# Substitutions in a minibinder designed against the ribonuclease VapC

The starting design is a helical minibinder of 64 residues that lies against a mostly helical surface of its target, the ribonuclease VapC. All structures and binding outcomes here come from prediction, and none is measured.

Target sequence: MAGLIVVDASALIAYLDAEDTHHDDAMPSLIAVDRFVVHPVTLAEVLVHPVRRGTEMDVRNTLTTIGLHESPMTIDPVSLARLRVETGLKMPDTLVLATAIWHDAAVLAFDARLRAAAASRGLLAGSI

Starting binder sequence: MKEEILKILKEAIEKMDNGEPELQVIAEALMGLKKKNPELIQIIIKSKDYKKGAEEAYEIAKNQ

Co-folded model of the target and the binder:
């Protein structure tokens, strides 16, 4: 099975915004896979600006077209809190890592701290 | 394969001319191209104007 990828909010935003510093890296990375996974709460973070502009359904449809699937993971508050304590990550990134752990999937992200935490667990996209 | 690539790109250009949402149109085109000619994807991705990028990719594919 091709390596499953879990994507953080900033990588999705970089895909969506041609002016983003990471756009030229995000777009080919996401197009290269047939499917990737995002937790619904992470997706909600991505959709905040689109909601303010009234474009949220178009954005969601575009992400689905390139292979977005929503993770069915339920959030266990104790497990998530423990992961945050262990890693020092902010809560949104902790959720991304927890999603990757739950799926045994590689993390696609540009943030150095999230990448390091994923790498230490063998879950960074270059390690597959 | 040349014919399929040109069809994908021509349809994308026509949809954008008809006012369809460009990000959706280009997402569909890129997903179609990635198994047929991945090298054209870079031309489209590097463009800040998706329609112009698709037009450039079309001309390159046509002249192969």
């Amino acid at each position: 099975m091709a390596g499953l990828i879990v994507v953080d909010a900033s990588a999705l935003i970089a895909y969506l915004d041609a002016e983003d510093t990471h756009h030229d890296d995000a777009m080919p990375s996401l197009i290269a896979v047939d499917r990737f996974v995002v937790h619904p709460v992470t997706l909600a973070e991505v959709l905040v600006h689109p909601v303010r502009r009234g474009t949220e359904m178009d954005v969601r449809n575009t992400l689905t077209t390139i292979g977005l699937h929503e993770s069915p993971m339920t959030i266990d508050p104790v497990s998530l809190a423990r992961l945050r304590v262990e890693t020092g990550l902010k809560m949104p990134d902790t959720l991304v890592l927890a999603t990757a752990i739950w799926h045994d999937a590689a993390v696609l992200a540009f943030d150095a701290r999230l990448r390091a935490a994923a790498a230490s667990r063998g879950l960074l996209a270059g390690s597959i | 394969m040349k014919e399929e690539i040109l069809k994908i790109l021509k349809e994308a250009i026509e949809k954008m001319d008809n006012g369809e949402p460009e990000l959706q149109v280009i997402a569909e085109a890129l997903m179609g191209l990635k198994k047929k000619n991945p090298e054209l994807i870079q031309i489209i991705i590097k463009s800040k104007d998706y329609k112009k990028g698709a037009e450039e990719a079309y001309e390159i594919a046509k002249n192969q």

Binder helix 2 supplies most of the interface. Its Leu23 rests on target Leu16 and Thr62, its Gln24 hydrogen-bonds to target Thr62 and Thr65, and its Ala27 meets target Thr65. Further along, binder Leu30 lies against target Met27 and Ile31, binder Met31 against target Ile31 and Ile66, and binder Lys34 pairs with target Asp34.

Beyond that helix, binder Ile45 covers target Met27 and Pro28, binder Lys48 forms a salt bridge with target Glu19, and binder Tyr50 leans on target Met27. Each variant is made from, and compared with, the best design so far, called the parent. All substitutions are in the binder.

## Glutamine in place of Tyr50

Engineered into the parent, glutamine in place of Tyr50 is predicted to leave binding about the same. The tyrosine, in helix 4, rests on target Met27, which glutamine only grazes, and binder Met31 also loses contact with target Ile31. The aromatic ring therefore seems to contribute little. The starting design remains the parent.

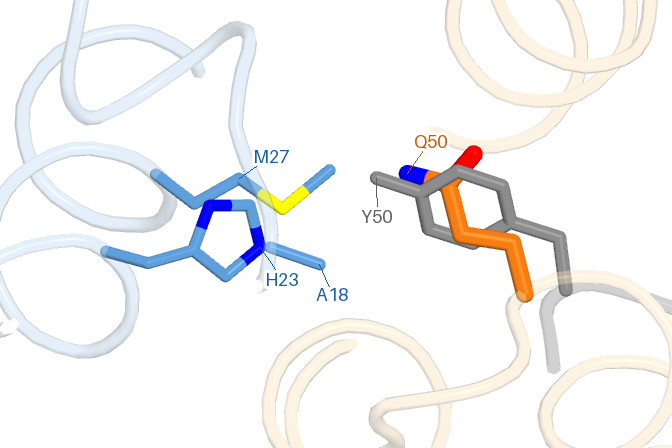
Glutamine in place of Tyr50 near target Ala18, His23 and Met27, with the old side chain gray, the new one orange and target residues blue. Dashes in these pictures mark polar contacts in a single prediction; the discussion ignores those that don't recur across predictions.

## Asparagine, phenylalanine and leucine in place of Ala27, Leu30 and Met31

Modelling suggests that asparagine in place of Ala27, phenylalanine in place of Leu30 and leucine in place of Met31 together severely hinder recognition of the target. The original helix 2 residues cover target Thr65, Met27, Ile31 and Ile66, whereas the variant cannot be placed reliably. Larger side chains at binder positions 27 and 30 may crowd this face, but no single substitution can be blamed. The parent is retained.

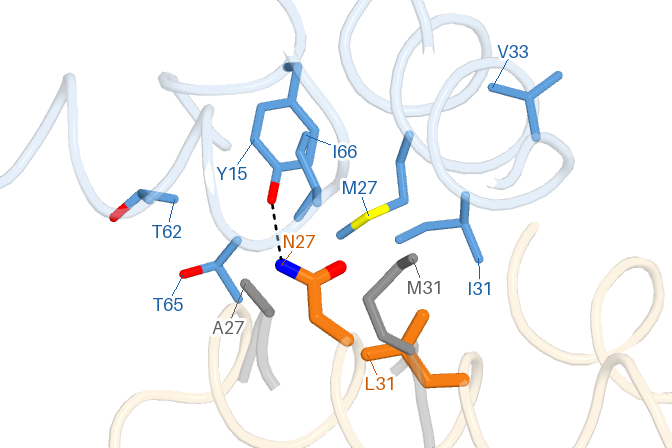
Asparagine in place of Ala27 and leucine in place of Met31, with target residues including Ile31, Thr62, Thr65 and Ile66.

## Lysine in place of Ile41

Introducing lysine in place of Ile41 is expected to make binding weaker. The isoleucine, in helix 3, only brushes target Ile31, yet the variant has no dependable bound arrangement. So slight a contact does not explain the result, although a charge may be poorly tolerated beside this nonpolar patch. Ile41 stays.

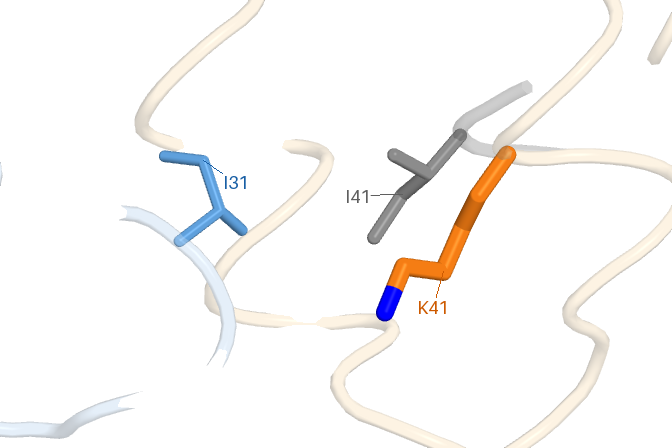
Lysine in place of Ile41, beside target Ile31.

## Valine in place of Ile45

The variant with valine in place of Ile45 is predicted to bind the target better. Isoleucine at this helix 3 position contacts target Met27 and Pro28, while valine contacts target Asp24 and Met27. Valine keeps the branched, nonpolar shape with one carbon fewer, which may let the helix settle more comfortably. This variant becomes the parent.

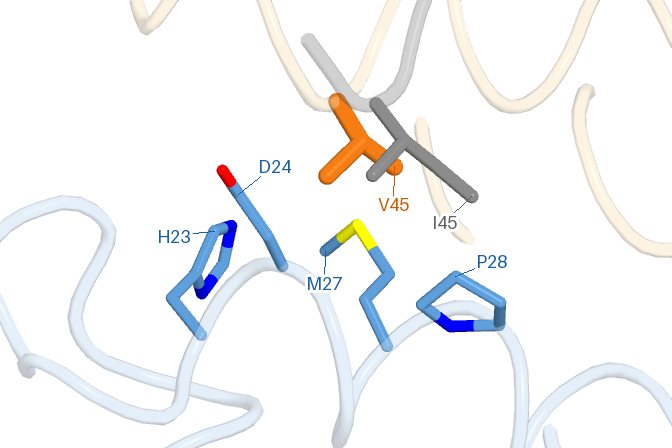
Valine in place of Ile45, with target His23, Asp24, Met27 and Pro28.

## Valine in place of Lys36

With valine in place of Lys36, the computed affinity holds roughly steady. Neither side chain at this helix 2 position makes a lasting contact with the target, which probably explains why removing the charge matters so little. The substitution is not carried forward.

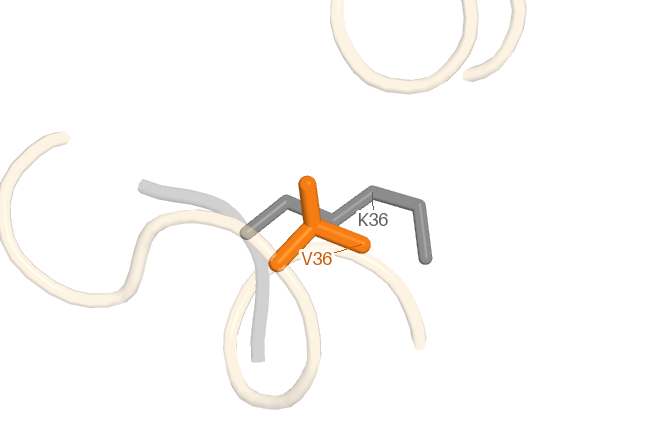
Valine in place of Lys36, with no target residue near enough to be drawn.

## Phenylalanine in place of Tyr50

Built into the parent, phenylalanine in place of Tyr50 essentially preserves predicted binding. Both rings lie against target Met27, so the tyrosine hydroxyl appears dispensable, in keeping with the earlier tolerance of glutamine. The parent is unchanged.

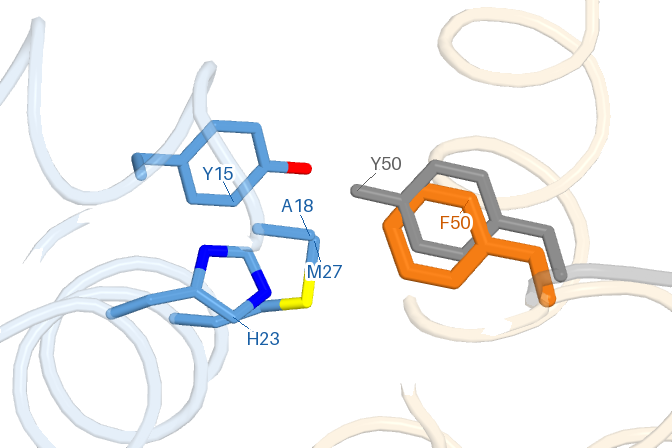
Phenylalanine in place of Tyr50, with target Tyr15, Ala18, His23 and Met27.

## Glutamate in place of Asp17, lysines in place of Met31 and Gln42

The model indicates that glutamate in place of Asp17, with lysines in place of Met31 and Gln42, greatly impairs recognition. In the parent, Asp17 has no stable target contact and Gln42 skims target Pro28, while Met31 sits against target Ile31 and Ile66. No credible complex emerges for the variant. A charge facing those isoleucines is a plausible cause, though it is not tested alone. All three substitutions are dropped.

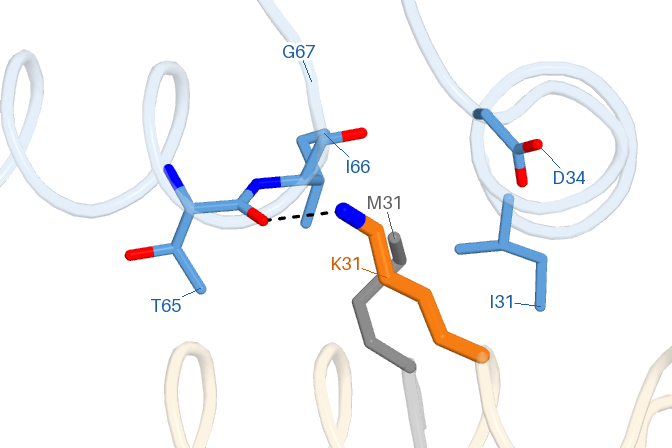
Lysine in place of Met31, with target Ile31, Asp34, Thr65 and Ile66.

## Glutamate, serine and isoleucine in place of Lys10, Asn37 and Gln42

Combining glutamate in place of Lys10, serine in place of Asn37 and isoleucine in place of Gln42 is expected to make binding tighter. Binder positions 10, in helix 1, and 37, in a loop, have no persistent target contact before or after. In helix 3, Ile42 settles onto target Pro28, which the glutamine hardly reached. A nonpolar side chain suits the proline ring and may account for the gain, although the other substitutions could contribute. All three pass into the new parent.

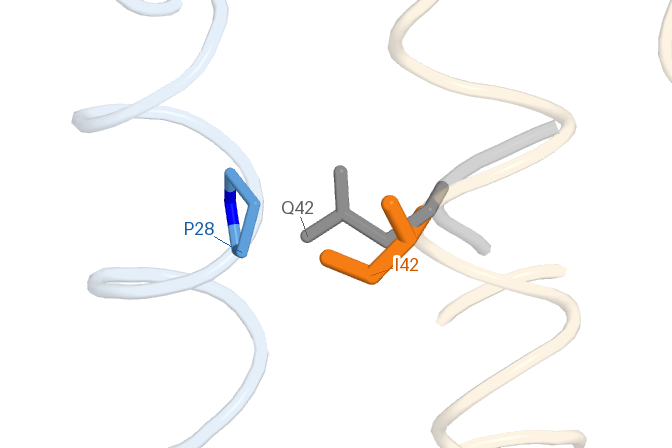
Isoleucine in place of Gln42, beside target Pro28.

## Lysines in place of Asn18 and Tyr50

The variant with lysines in place of Asn18 and Tyr50 is predicted to bind far better. Neither residue at position 18, in helix 1, engages the target steadily. Lys50 keeps the tyrosine's contact with target Met27 and also lies along target His23, to which it hydrogen-bonds. Contacts seen in the starting design also return: binder Leu23 meets target Leu16, and binder Lys48 forms its salt bridge with target Glu19.

Lysine may fit because it offers a hydrocarbon stem to the methionine and a hydrogen-bond donor to the histidine. The effects of the two substitutions are not separated, and both are carried into the new parent.

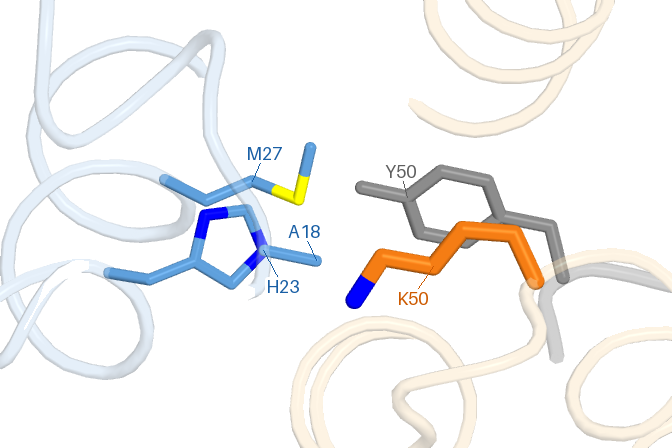
Lysine in place of Tyr50, with target Ala18, His23 and Met27.

## Phenylalanine, glutamine and leucine in place of Leu23, Glu28 and Lys50

With phenylalanine in place of Leu23, glutamine in place of Glu28 and leucine in place of Lys50, the modelled affinity falls steeply. In the parent, Leu23 contacts target Leu16, Glu28 just reaches target Thr65, and Lys50 engages target His23 and Met27. The variant's position on the target is uncertain. Leucine cannot hydrogen-bond to the histidine, and phenylalanine may be too bulky, but these possibilities cannot be told apart. The parent stands.

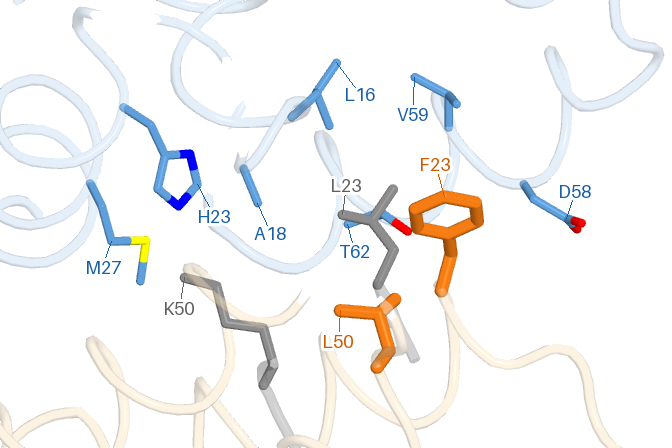
Phenylalanine in place of Leu23 and leucine in place of Lys50, with target residues including Leu16, His23, Met27 and Thr62.

## Glutamate in place of Lys34

Engineered into the parent, glutamate in place of Lys34 is predicted to loosen binding greatly. The lysine, in helix 2, hydrogen-bonds to the backbone of target Ile31 and Val33, rests against that isoleucine and forms a salt bridge with target Asp34. The variant finds no convincing placement, probably because glutamate cannot donate those hydrogen bonds and brings a like charge toward the aspartate. Lys34 is kept.

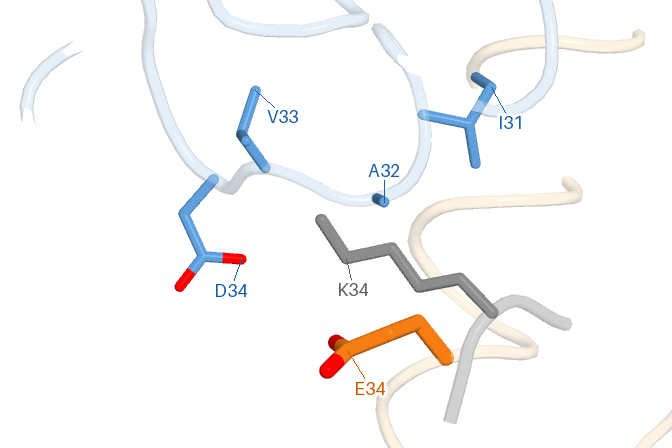
Glutamate in place of Lys34, laid onto the parent's pose, with target Ile31, Ala32, Val33 and Asp34.

## Valine in place of Leu30

Modelling suggests that valine in place of Leu30 strongly hinders recognition. Leucine spans target Met27 and Ile31 from helix 2, and with valine no reliable complex is obtained. The shorter side chain may fail to reach this nonpolar surface, and valine is also less favorable in a helix. The parent keeps Leu30.

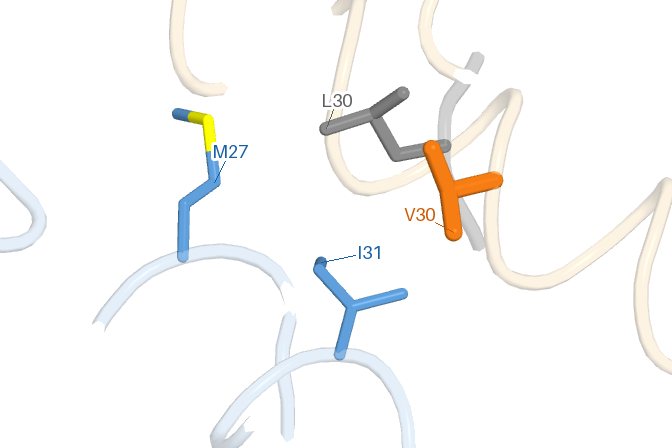
Valine in place of Leu30, overlaid on the parent's pose, with target Met27 and Ile31.

## Glutamine in place of Lys34

Putting glutamine in place of Lys34 is expected to make binding much weaker. Lysine ties the binder to target Asp34 and the neighboring backbone, while this variant has no well-defined binding mode. Because a neutral side chain also fares badly, repulsion alone is unlikely to explain the glutamate result. The positive charge and reach of lysine seem to matter, and it stays.

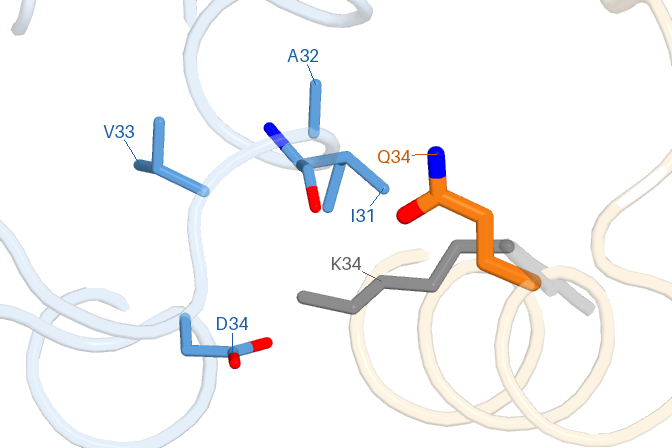
Glutamine in place of Lys34, superimposed on the parent's pose, with target Ile31, Ala32, Val33 and Asp34.

## Tryptophan and tyrosine in place of Met31 and Lys46

The variant with tryptophan in place of Met31 and tyrosine in place of Lys46 is predicted to bind far worse. The flexible methionine fits against target Ile31 and Ile66, whereas Lys46, in helix 3, has only a glancing contact with target Asp24. The variant cannot be positioned with confidence. A large, rigid indole may not fit against the isoleucines, though the tyrosine could share responsibility. Neither is adopted.

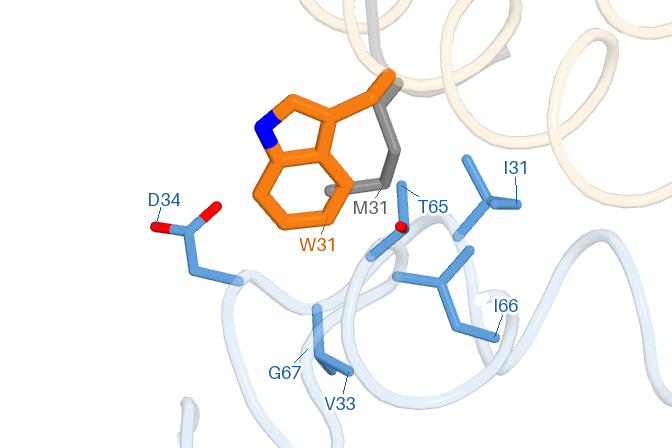
Tryptophan in place of Met31, with target residues including Ile31, Val33, Thr65 and Ile66.

## Methionine in place of Gln24

With methionine in place of Gln24, the computed affinity drops sharply. From helix 2, glutamine hydrogen-bonds to the backbone of target Thr62 and the side chains of target Thr62 and Thr65. Methionine lies against both threonines and target Asn61 without those bonds, and binder Val45 loses contact with target Asp24. Packing apparently cannot replace hydrogen bonding at this polar site, and Gln24 is retained.

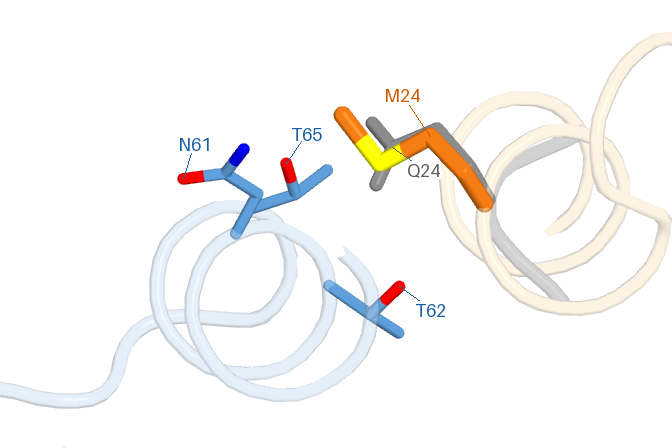
Methionine in place of Gln24, with target Asn61, Thr62 and Thr65.

## Arginine in place of Lys50

Introduced into the parent, arginine in place of Lys50 greatly loosens predicted binding. Arginine gives up the lysine's contacts with target His23 and Met27 and merely grazes target Leu16. Binder Val45 also parts from target Asp24 and Pro28, both of which it touches in the parent. Positive charge alone seems insufficient, perhaps because the broad guanidinium group does not fit where the amine does. Lys50 stays.

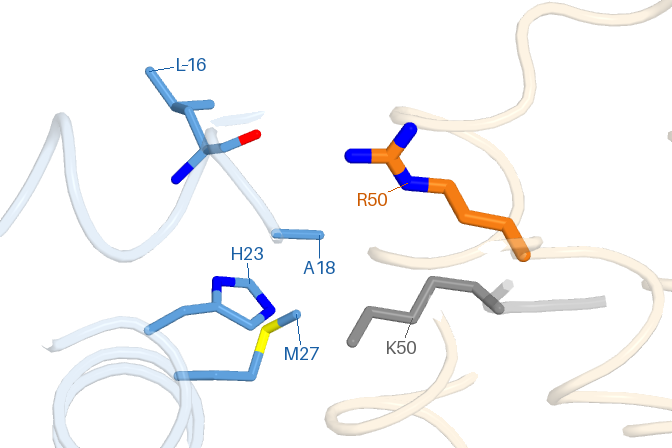
Arginine in place of Lys50, with target Leu16, Ala18, His23 and Met27.

## The final design and the preferences of the target

The best design carries Glu10, Lys18, Ser37, Ile42, Val45 and Lys50. It is predicted to bind far better than the starting design, and its interface is modelled with confidence.

Final binder sequence: MKEEILKILEEAIEKMDKGEPELQVIAEALMGLKKKSPELIIIIVKSKDKKKGAEEAYEIAKNQ

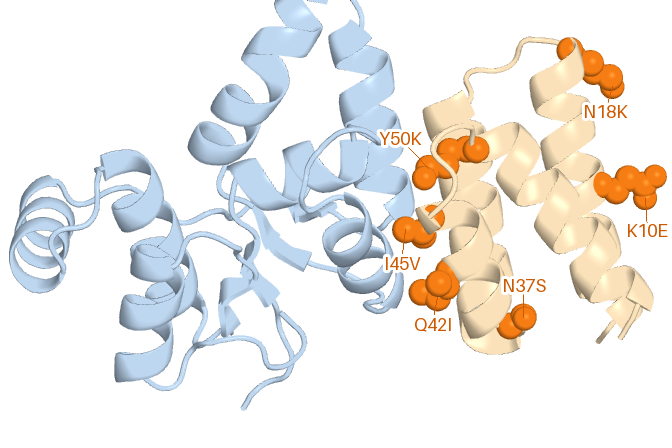
The whole final complex, with the target pale blue, the binder pale orange and side chains that differ from the start as orange spheres.

The predictions favor a binder whose helix 2 has a nonpolar center between polar anchors. Binder Leu30 and Met31 cover target Met27, Ile31 and Ile66, and binder Leu23 meets target Leu16. Binder Gln24 supplies hydrogen bonds to target Thr62 and Thr65, while binder Lys34 presents a positive charge to target Asp34 and the adjacent backbone.

Elsewhere, they favor a compact valine at binder position 45. Isoleucine at 42, against target Pro28, and lysine at 50, against target His23 and Met27, also appear suitable, though each arrives with other substitutions. Binder Lys48 adds a salt bridge to target Glu19 but is never varied.

The predictions argue against methionine at binder position 24, valine at 30, glutamate or glutamine at 34, lysine at 41 and arginine at 50. Charged or very bulky residues at 31 also look unfavorable, although that evidence comes only from combined substitutions.